# Reading a nanobody interface with calsequestrin-2, change by change

The target is human calsequestrin-2: LNFPTYDGKDRVVSLSEKNFKQVLKKYDLLCLYYHEPVSSDKVTQKQFQLKEIVLELVAQVLEHKAIGFVMVDAKKEAKLAKKLGFDEEGSLYILKGDRTIEFDGEFAADVLVEFLLDLIEDPVEIISSKLEVQAFERIEDYIKLIGFFKSEDSEYYKAFEEAAEHFQPYIKFFATFDKGVAKKLSLKMNEVDFYEPFMDEPIAIPNKPYTEEELVEFVKEHQRPTLRRLRPEEMFETWEDDLNGIHIVAFAEKSDPDGYEFLEILKQVARDNTDNPDLSILWIDPDDFPLLVAYWEKTFKIDLFRPQIGVVNVTDADSVWMEIPDDDDLPTAEELEDWIEDVLSGKIN

The starting nanobody, numbered sequentially along its chain, is: QVQLQESGGGLVQAGGSLRLSCTTSGFKLDKYAFSWFRQAPGEEREFVGAISWNGSNTDYADSVKGRFTISRDNAKNTFYLQMNSLKTEDTAVYYCAKSRYQYWEQEPSDYDYWGQGTQVTVSS

Predicted structure:
Amino acid sequence: LNFPTYDGKDRVVSLSEKNFKQVLKKYDLLCLYYHEPVSSDKVTQKQFQLKEIVLELVAQVLEHKAIGFVMVDAKKEAKLAKKLGFDEEGSLYILKGDRTIEFDGEFAADVLVEFLLDLIEDPVEIISSKLEVQAFERIEDYIKLIGFFKSEDSEYYKAFEEAAEHFQPYIKFFATFDKGVAKKLSLKMNEVDFYEPFMDEPIAIPNKPYTEEELVEFVKEHQRPTLRRLRPEEMFETWEDDLNGIHIVAFAEKSDPDGYEFLEILKQVARDNTDNPDLSILWIDPDDFPLLVAYWEKTFKIDLFRPQIGVVNVTDADSVWMEIPDDDDLPTAEELEDWIEDVLSGKIN
Amino acid sequence: QVQLQESGGGLVQAGGSLRLSCTTSGFKLDKYAFSWFRQAPGEEREFVGAISWNGSNTDYADSVKGRFTISRDNAKNTFYLQMNSLKTEDTAVYYCAKSRYQYWEQEPSDYDYWGQGTQVTVSS
């Protein structure tokens, strides 16, 4: 994404007790920065100015969309912040209809634009052609669901749409009303299939037809795939979802031939071990996090130009990395499985 | 079908304590702000206090600050009003109410569902 030069026009509104109802009524979607009081300290002032510029750039890029951009000063508007349920200064909140979303991702213009664009779309994407089926099938690195319904007026479609709103934009929900599409995807009327990332086969969600609550509960119970991609727009929430105080982390740059090959090996390991509830590999593509590459190389003492796999302790960030010498072939799936077993059993290799 | 039902009211001596409960059904507790109101005879409904949609923030009318505490138990679909150091001027019918929004206001018109009310009487 190439961003334009900021044109200097102020598009971000300061909220107060006096104007917040009018602003909330004007927009179906609000991006709200709940910021710390601006002090005379130069460091805090600079950090605030950088975030304000990010928001102004995002507002400029999205000016033709029905999205409001606002700020709430934590000191000046403490009562308003309490009313709105804000409890972490420095956080972004997204208000969409009656839903409040805490943004747990990187505060960067490109990340926010992509997140907000995904969020303004309908929560369910309708598939009605062979080309759209092929596009759906190519999505392998997201959790996705697809259902077949009689029409958009179906109470079962409406329950599905309500469930989709709960997970938007992190989980992809699709529907078809076309019998031909349903046949291509082997879907029965009112049936919903759940796709875990990188797996060969979906799961038909049992006990159709479903309520919204049943769909939401099923998805919540299946949100930790055996192989998952770390995404900038939810990176902090994903990192908090560890298993027994650790993350198994794999760096694989998809655009690099060795990274691509390593990712394919990781997918095979995941497929062969998807029934292991103690295993969830966190795949990081360093191209998604260009500002963090130097930090990770320094912190973990690894070279991200090469594929890496390691275990990171979430409390102290201590880490141990598998030896993959520069001049050797990539590890085989069996070698990765053996290393992973040593990690999970407590052996150090 | 949204339903709210208050319980726990009664007669208490000044300085005493009561705990009111509001049992709810038919709406998601984590989407909307929730408030307690009260109404003395011949008076308009008066804001008592509120809890945010995520339970992280509360606020109270000045007349009850430090004496009343709002809490919730999502597993029981229940909100509570703990009333301590009760005064005779706390005598009223107490109502629980669901906000139309994820935020609260002190105006009753911002609330779309109400309980039937429970009487609290504080004697001197």
């Amino acid at each position: 994404l190439n961003f334009p030069t900021y044109d200097g026009k102020d598009r971000v509104v300061s909220l107060s007790e006096k104007n917040f109802k009018q602003v909330l009524k004007k927009y179906d979607l609000l991006c709200l920065y709940y910021h710390e009081p601006v002090s005379s300290d130069k460091v805090t002032q600079k950090q605030f100015q950088l975030k304000e510029i990010v928001l102004e750039l995002v507002a400029q890029v999205l000016e033709h969309k029905a999205i409001g951009f606002v700020m709430v000063d934590a000191k000046k508007e403490a009562k308003l912040a309490k009313k709105l349920g804000f409890d972490e200064e420095g956080s972004l909140y997204i208000l969409k209809g009656d839903r409040t979303i805490e943004f747990d991702g990187e505060f960067a213009a490109d990340v926010l634009v992509e997140f907000l664009l995904d969020l303004i779309e309908d929560p369910v994407e309708i598939i009605s052609s062979k080309l759209e089926v092929q596009a759906f099938e190519r999505i392998e690195d997201y959790i996705k669901l697809i259902g077949f319904f009689k029409s958009e007026d179906s109470e079962y479609y409406k329950a599905f749409e309500e469930a989709a709103e709960h997970f938007q934009p992190y989980i992809k929900f699709f529907a078809t009303f076309d019998k031909g599409v349903a046949k291509k995807l082997s879907l029965k009327m009112n049936e919903v299939d759940f796709y875990e990332p990188f797996m060969d086969e979906p799961i038909a969600i049992p006990n159709k037809p479903y309520t919204e609550e049943e769909l939401v509960e099923f998805v919540k119970e299946h949100q930790r795939p055996t192989l998952r991609r770390l995404r900038p727009e939810e990176m902090f929430e994903t990192w908090e979802d560890d298993l027994n105080g650790i993350h198994i982390v794999a760096f694989a740059e998809k655009s690099d031939p060795d990274g691509y090959e390593f990712l394919e090996i990781l997918k095979q390991v995941a497929r062969d071990n998807t029934d292991n509830p103690d295993l969830s590999i966190l795949w990081i593509d360093p191209d998604d996090f260009p500002l963090l590459v130097a930090y990770w190389e320094k912190t973990f003492k690894i070279d991200l130009f090469r594929p890496q796999i390691g275990v990171v302790n979430v409390t102290d960030a201590d880490s141990v990395w598998m030896e993959i010498p520069d001049d050797d072939d990539l590890p085989t799936a069996e070698e990765l499985e053996d290393w992973i077993e040593d990690v999970l059993s407590g052996k150090i290799n | 079908q949204v339903q709210l039902q208050e319980s726990g009211g009664g007669l208490v001596q000044a300085g005493g304590s009561l705990r009111l409960s509001c049992t709810t059904s038919g709406f998601k507790l984590d989407k909307y702000a929730f408030s307690w109101f009260r109404q003395a005879p011949g008076e308009e409904r008066e804001f008592v206090g509120a809890i945010s949609w995520n339970g992280s923030n509360t606020d109270y009318a000045d007349s009850v600050k430090g004496r009343f505490t709002i809490s919730r138990d999502n597993a029981k679909n229940t909100f509570y009003l703990q009333m301590n150091s009760l005064k005779t001027e706390d005598t009223a019918v107490y109502y629980c109410a669901k906000s139309r929004y994820q935020y609260w206001e002190q105006e009753p018109s911002d609330y779309d569902y109400w309980g039937q009310g429970t009487q609290v009487t504080v004697s001197s």

Every structure and binding effect described here is a computer prediction, with nothing measured in the lab.

## 1. Trp104Glu

Problem: The binder's Trp104, in CDR3, rests against target Lys82 and Lys83. Suppose Trp104Glu is introduced. Is binding predicted to drop?

Solution: Yes, it is predicted to drop sharply, and the starting design stays. The binder no longer has a reliable placement on the target. Glutamate looks like a natural partner for two lysines, but their long hydrocarbon stems may need a broad surface to lie against.

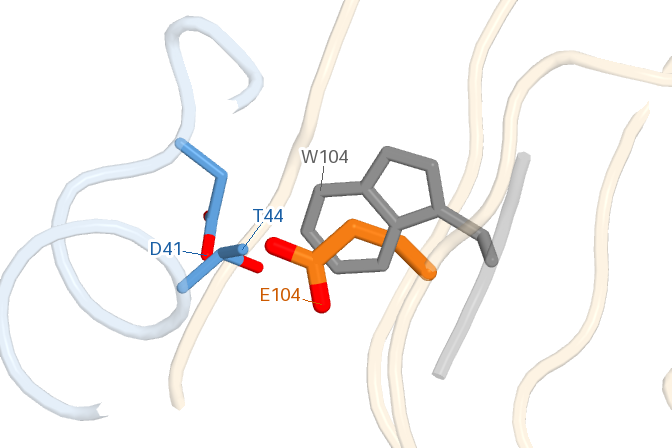
Trp104Glu near target Asp41 and Thr44, with the old binder laid onto the new pose, the old side chain gray, the new one orange and target residues blue. The close-ups each come from a single predicted structure, whose polar contacts are dashed; the text goes by what most predictions agree on, which may be fewer bonds.

## 2. Tyr32Asn

Problem: In the binder's CDR1, Tyr32 leans on target Asp98 and hydrogen-bonds to it. Does Tyr32Asn improve predicted binding?

Solution: No, predicted binding is about the same, so tyrosine stays. Asn32 makes no lasting target contact, and binder Asn57 loses its hydrogen bond to the backbone of target Phe86. The contacts don't explain why these losses cost so little.

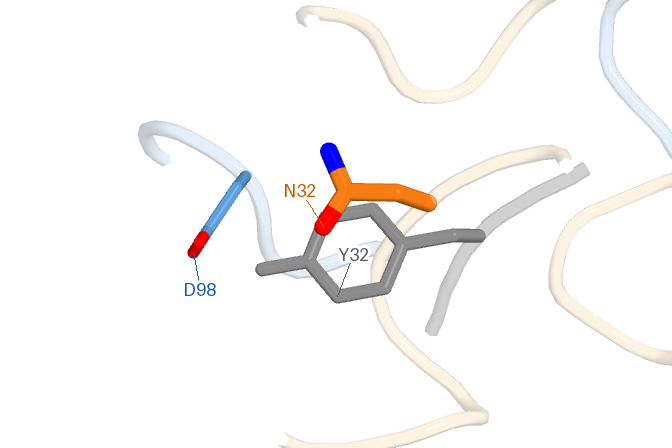
Tyr32Asn beside target Asp98.

## 3. Trp104Phe

Problem: Trp104Phe puts a smaller ring where the binder meets target Lys82 and Lys83. Would the modelled complex be more or less stable?

Solution: It is predicted to be more stable, making this the best design so far. Phe104 keeps both lysine contacts and adds a backbone-to-backbone hydrogen bond with target Lys83, against which binder Glu105 now also packs. The smaller ring probably lets the loop settle closer while preserving a flat face for the lysines.

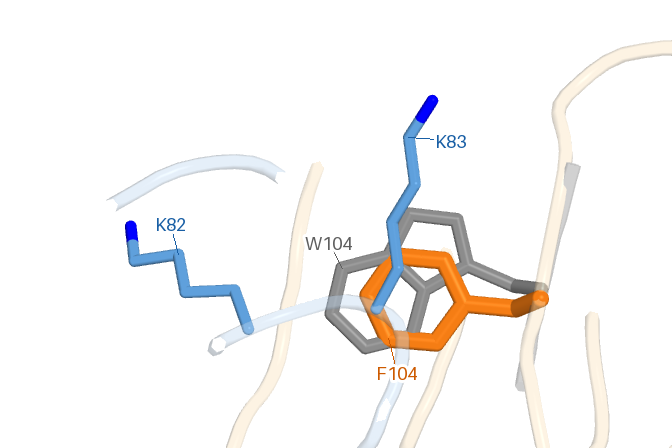
Trp104Phe with target Lys82 and Lys83.

## 4. Gln102Thr

Problem: Gln102, in the binder's CDR3, hydrogen-bonds to the backbone of target Gly97 and lies against Asp98. Is predicted binding impaired by Gln102Thr?

Solution: Yes, it is predicted to suffer badly, and the change is dropped. Thr102 only grazes target Lys83, Asp98 and Thr100, while binder Tyr103 loses its packing against Lys83. Short, branched threonine probably cannot match glutamine's reach, and it may disturb its neighbor too.

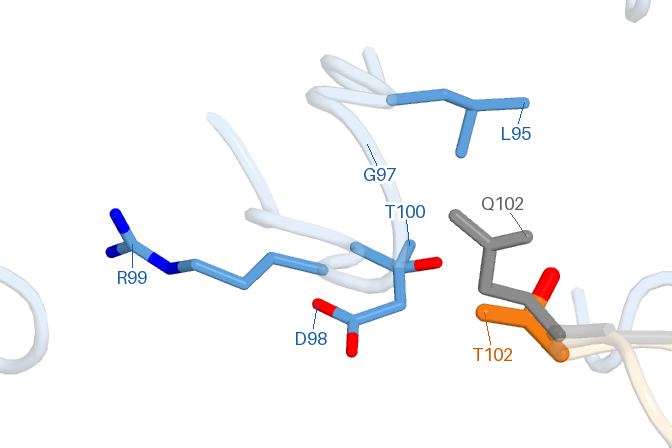
Gln102Thr among target Leu95, Gly97, Asp98, Arg99 and Thr100.

## 5. Tyr103Phe

Problem: The binder's Tyr103, also in CDR3, nestles among target Phe20, Lys21, Leu24, Lys83 and Leu84. What does Tyr103Phe do to predicted affinity?

Solution: It lowers predicted affinity greatly, leaving no dependable bound arrangement, so tyrosine is retained. Only a hydroxyl group is removed, which suggests that this group matters. Tyr103 shows no hydrogen bond to the target, however, so its contacts leave the reason open.

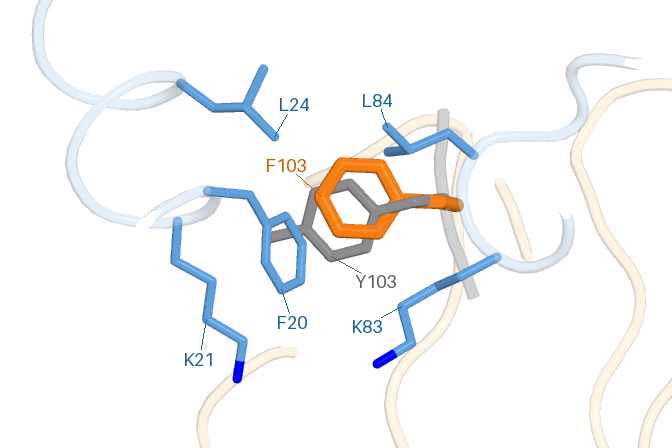
Tyr103Phe with target Phe20, Lys21, Leu24, Lys83 and Leu84.

## 6. Trp53Phe

Problem: In the binder's CDR2, Trp53 hydrogen-bonds to the backbone of target Leu84 and touches Thr100. Assume Trp53Phe is made. Is binding predicted to fall?

Solution: Yes, a steep fall is predicted, and Trp53 stays. How this variant would dock is uncertain. Phenylalanine is smaller and lacks the ring NH that tryptophan offers to the target backbone, and either loss could be responsible.

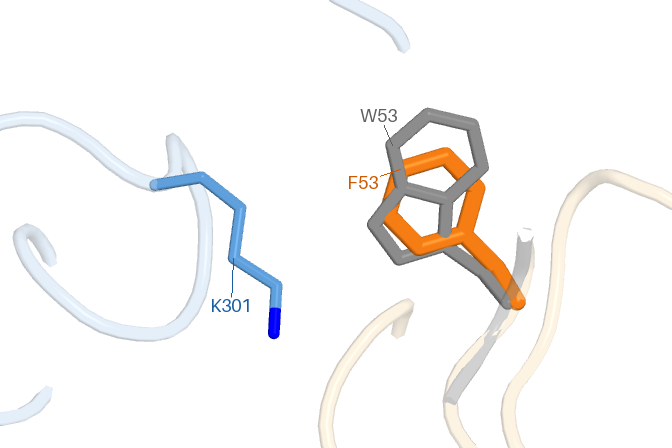
Trp53Phe near target Lys301, with the old binder superimposed on the new pose.

## 7. Asn54Ala and Phe104Asp

Problem: Binder Asn54, in CDR2, hydrogen-bonds to the backbone of target Gly85, while Phe104 engages target Lys82 and Lys83. Does combining Asn54Ala with Phe104Asp improve predicted binding?

Solution: No, it is a large predicted regression with no trustworthy pose, and neither change is kept. Alanine removes a hydrogen-bonding side chain, and aspartate replaces a ring with a charge. The result echoes Trp104Glu, but the two effects cannot be separated here.

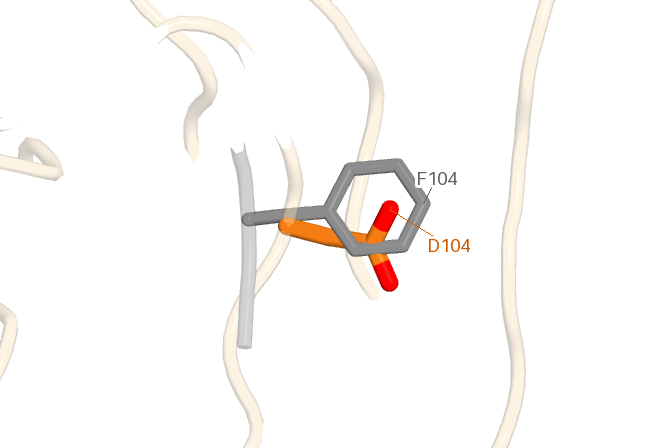
Phe104Asp, with the old binder laid onto the new pose and no target residue close enough to draw.

## 8. Phe104Leu

Problem: The binder's Phe104 lies against target Lys82 and Lys83 and shares a backbone hydrogen bond with the latter. With Phe104Leu, would the modelled complex be more or less stable?

Solution: It is predicted to be much less stable, so Phe104 remains. The binder finds no convincing position. Leucine is hydrophobic, yet only tryptophan and phenylalanine have supported the interface here, suggesting that a flat aromatic shape is what counts.

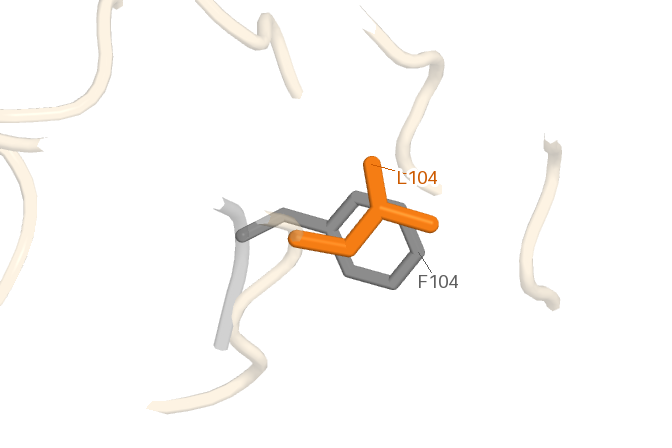
Phe104Leu, with the old binder overlaid on the new pose and no target residue within drawing range.

## 9. Asn54Ser, Asn57Thr and Asp110Glu

Problem: In the binder's CDR2, Asn54 and Asn57 hydrogen-bond to the target backbone at Gly85 and Phe86 respectively, and Asn57 also touches Lys82. In CDR3, Asp110 forms a salt bridge with target Lys21. Is predicted binding impaired by Asn54Ser, Asn57Thr and Asp110Glu together?

Solution: No, predicted binding is slightly enhanced, and all three enter the best design so far. Ser54 keeps the Gly85 bond, Glu110 keeps the salt bridge, and Thr57 both touches Lys82 and bonds to its backbone. Nearby, binder Trp53 gains contact with target Gly85, and binder Ser56 trades a hydrogen bond to Gly85 for one to Asp87. CDR2 may fit a little more snugly, though no single change can take the credit.

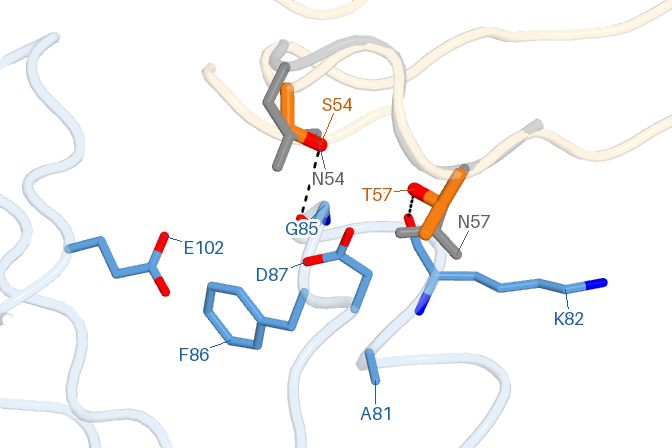
Asn57Thr and Asn54Ser with target Lys82, Gly85, Phe86 and Asp87.

## 10. Lys28Arg

Problem: Lys28, in the binder's CDR1, makes a salt bridge with target Glu212. What does Lys28Arg do to predicted affinity?

Solution: Nothing meaningful: predicted affinity holds steady, and lysine stays. Arg28 preserves the bridge and adds packing and a hydrogen bond with target His166. Meanwhile, binder Gln102 loses its contacts with target Gly97 and Asp98, and binder Glu105 comes close to the similarly charged target Glu17. The gains and losses plausibly cancel.

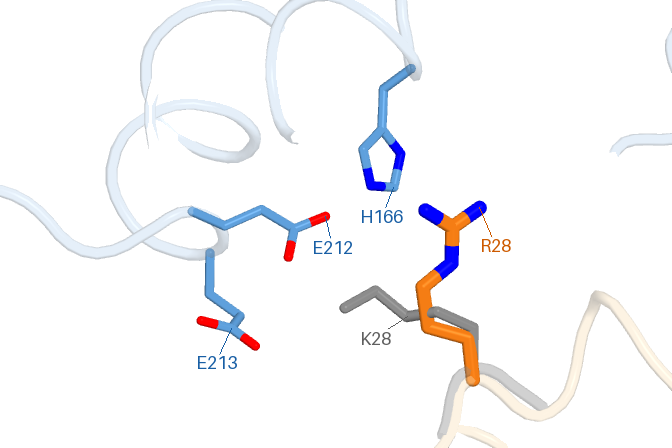
Lys28Arg with target His166, Glu212 and Glu213.

## 11. Ser54Thr, Thr57Asn and Glu110Asp

Problem: Binder Ser54 and Thr57 bond to the target backbone at Gly85 and Lys82, and Glu110 pairs with target Lys21. Is the variant carrying Ser54Thr, Thr57Asn and Glu110Asp a predicted improvement?

Solution: No, predicted binding is far worse, the pose is unreliable, and the variant is set aside. Two changes simply restore earlier residues, so it differs from variant 3 only by threonine in place of asparagine at position 54. That points to Thr54, whose branch next to the backbone may crowd the loop.

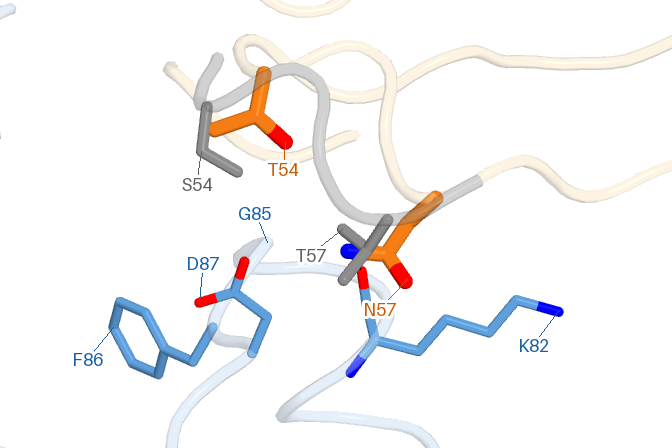
Thr57Asn and Ser54Thr with target Lys82, Gly85, Phe86 and Asp87.

## 12. Thr57Asn and Asp59Glu

Problem: Binder Thr57 touches and hydrogen-bonds to target Lys82, while its CDR2 neighbor Asp59 has no consistent target contact. If Thr57Asn and Asp59Glu went in, would the modelled complex be more or less stable?

Solution: It is predicted to be far less stable, with no well-defined binding position, and both changes are discarded. Asn57 is tolerated in earlier designs, which casts suspicion on the longer Glu59. Those designs differ at positions 54 and 110, though, so the cause remains uncertain.

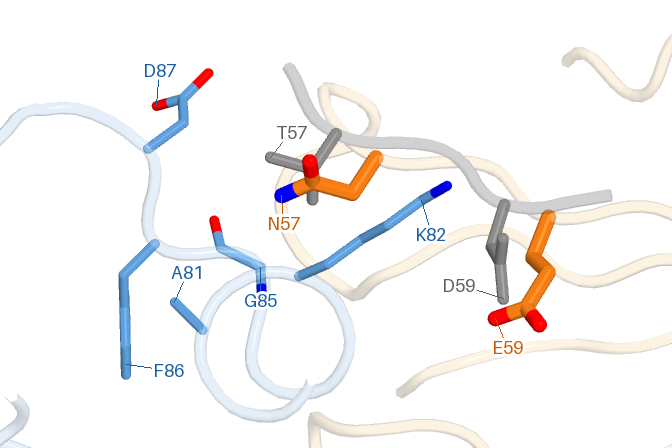
Thr57Asn and Asp59Glu with target Ala81, Lys82, Gly85, Phe86 and Asp87.

## 13. Lys31His

Problem: The binder's Lys31, in CDR1, forms a salt bridge with target Asp98. Does Lys31His impair predicted binding?

Solution: Not at all. Predicted binding is enhanced, and this becomes the best design so far. His31 hydrogen-bonds to target Asp98 and sits against both Asp98 and Arg99. Binder Trp53 now reaches target Tyr93 and binder Asp59 meets target Lys82, although Gln102 gives up its packing against Asp98. A compact polar ring may offer more here than a flexible charge that has to compete with water.

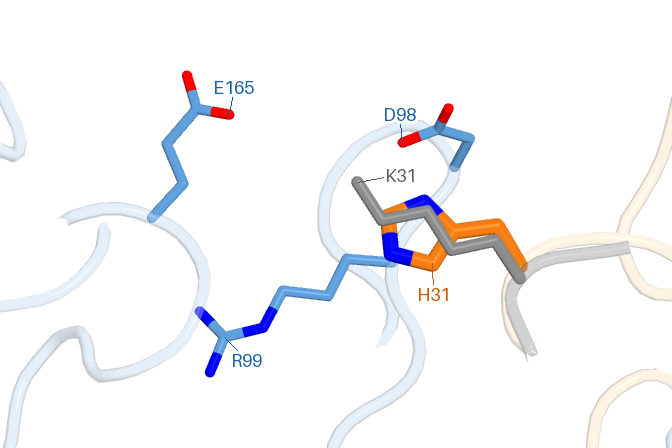
Lys31His with target Asp98, Arg99 and Glu165.

## 14. Asp59Glu and Glu105Gln

Problem: Binder Asp59 now touches target Lys82, while Glu105 in CDR3 lies against target Lys21 and Lys83 and forms salt bridges with both. What do Asp59Glu and Glu105Gln do to predicted affinity?

Solution: They lower predicted affinity sharply, and neither is kept. No credible complex emerges. Neutral glutamine cannot maintain the two salt bridges, which is a plausible cause, but Glu59 also appears in variant 12 and may contribute.

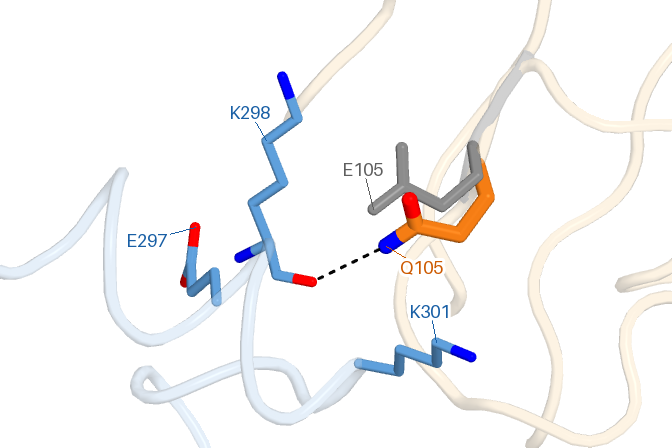
Glu105Gln near target Glu297, Lys298 and Lys301, with the old binder laid onto the new pose.

## What this target wants from a binder

The best design overall is variant 13: QVQLQESGGGLVQAGGSLRLSCTTSGFKLDHYAFSWFRQAPGEEREFVGAISWSGSTTDYADSVKGRFTISRDNAKNTFYLQMNSLKTEDTAVYYCAKSRYQYFEQEPSEYDYWGQGTQVTVSS

It carries Lys31His, Asn54Ser, Asn57Thr, Trp104Phe and Asp110Glu. It is predicted to bind far better than the start, with a confidently modelled interface.

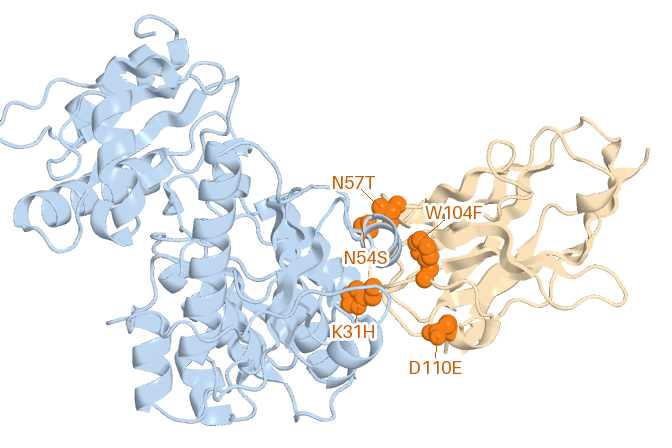
The final complex, with the target pale blue, the binder pale orange and side chains that differ from the start as orange spheres.

The predictions favor three aromatic binder residues around the target's Lys82 to Gly85 stretch: tryptophan at 53, tyrosine at 103 and phenylalanine at 104. These rings are not interchangeable, since phenylalanine helps at 104 but is very costly at the other two.

Around them, the predictions favor polar side chains of suitable reach: histidine at 31 and glutamine at 102 near target Asp98 and Gly97, and serine at 54 and threonine at 57 along the target backbone. Those last two help only slightly, as a package with Glu110. The best design also retains acids at 105 and 110 facing target lysines, and a positive charge at 28 opposite target Glu212. Arginine at 28 or asparagine at 32 makes little difference.

The predictions argue against leucine or an acid at 104, and against threonine at 54 or 102. Glu59 and Gln105 also deserve caution, although neither is tested alone.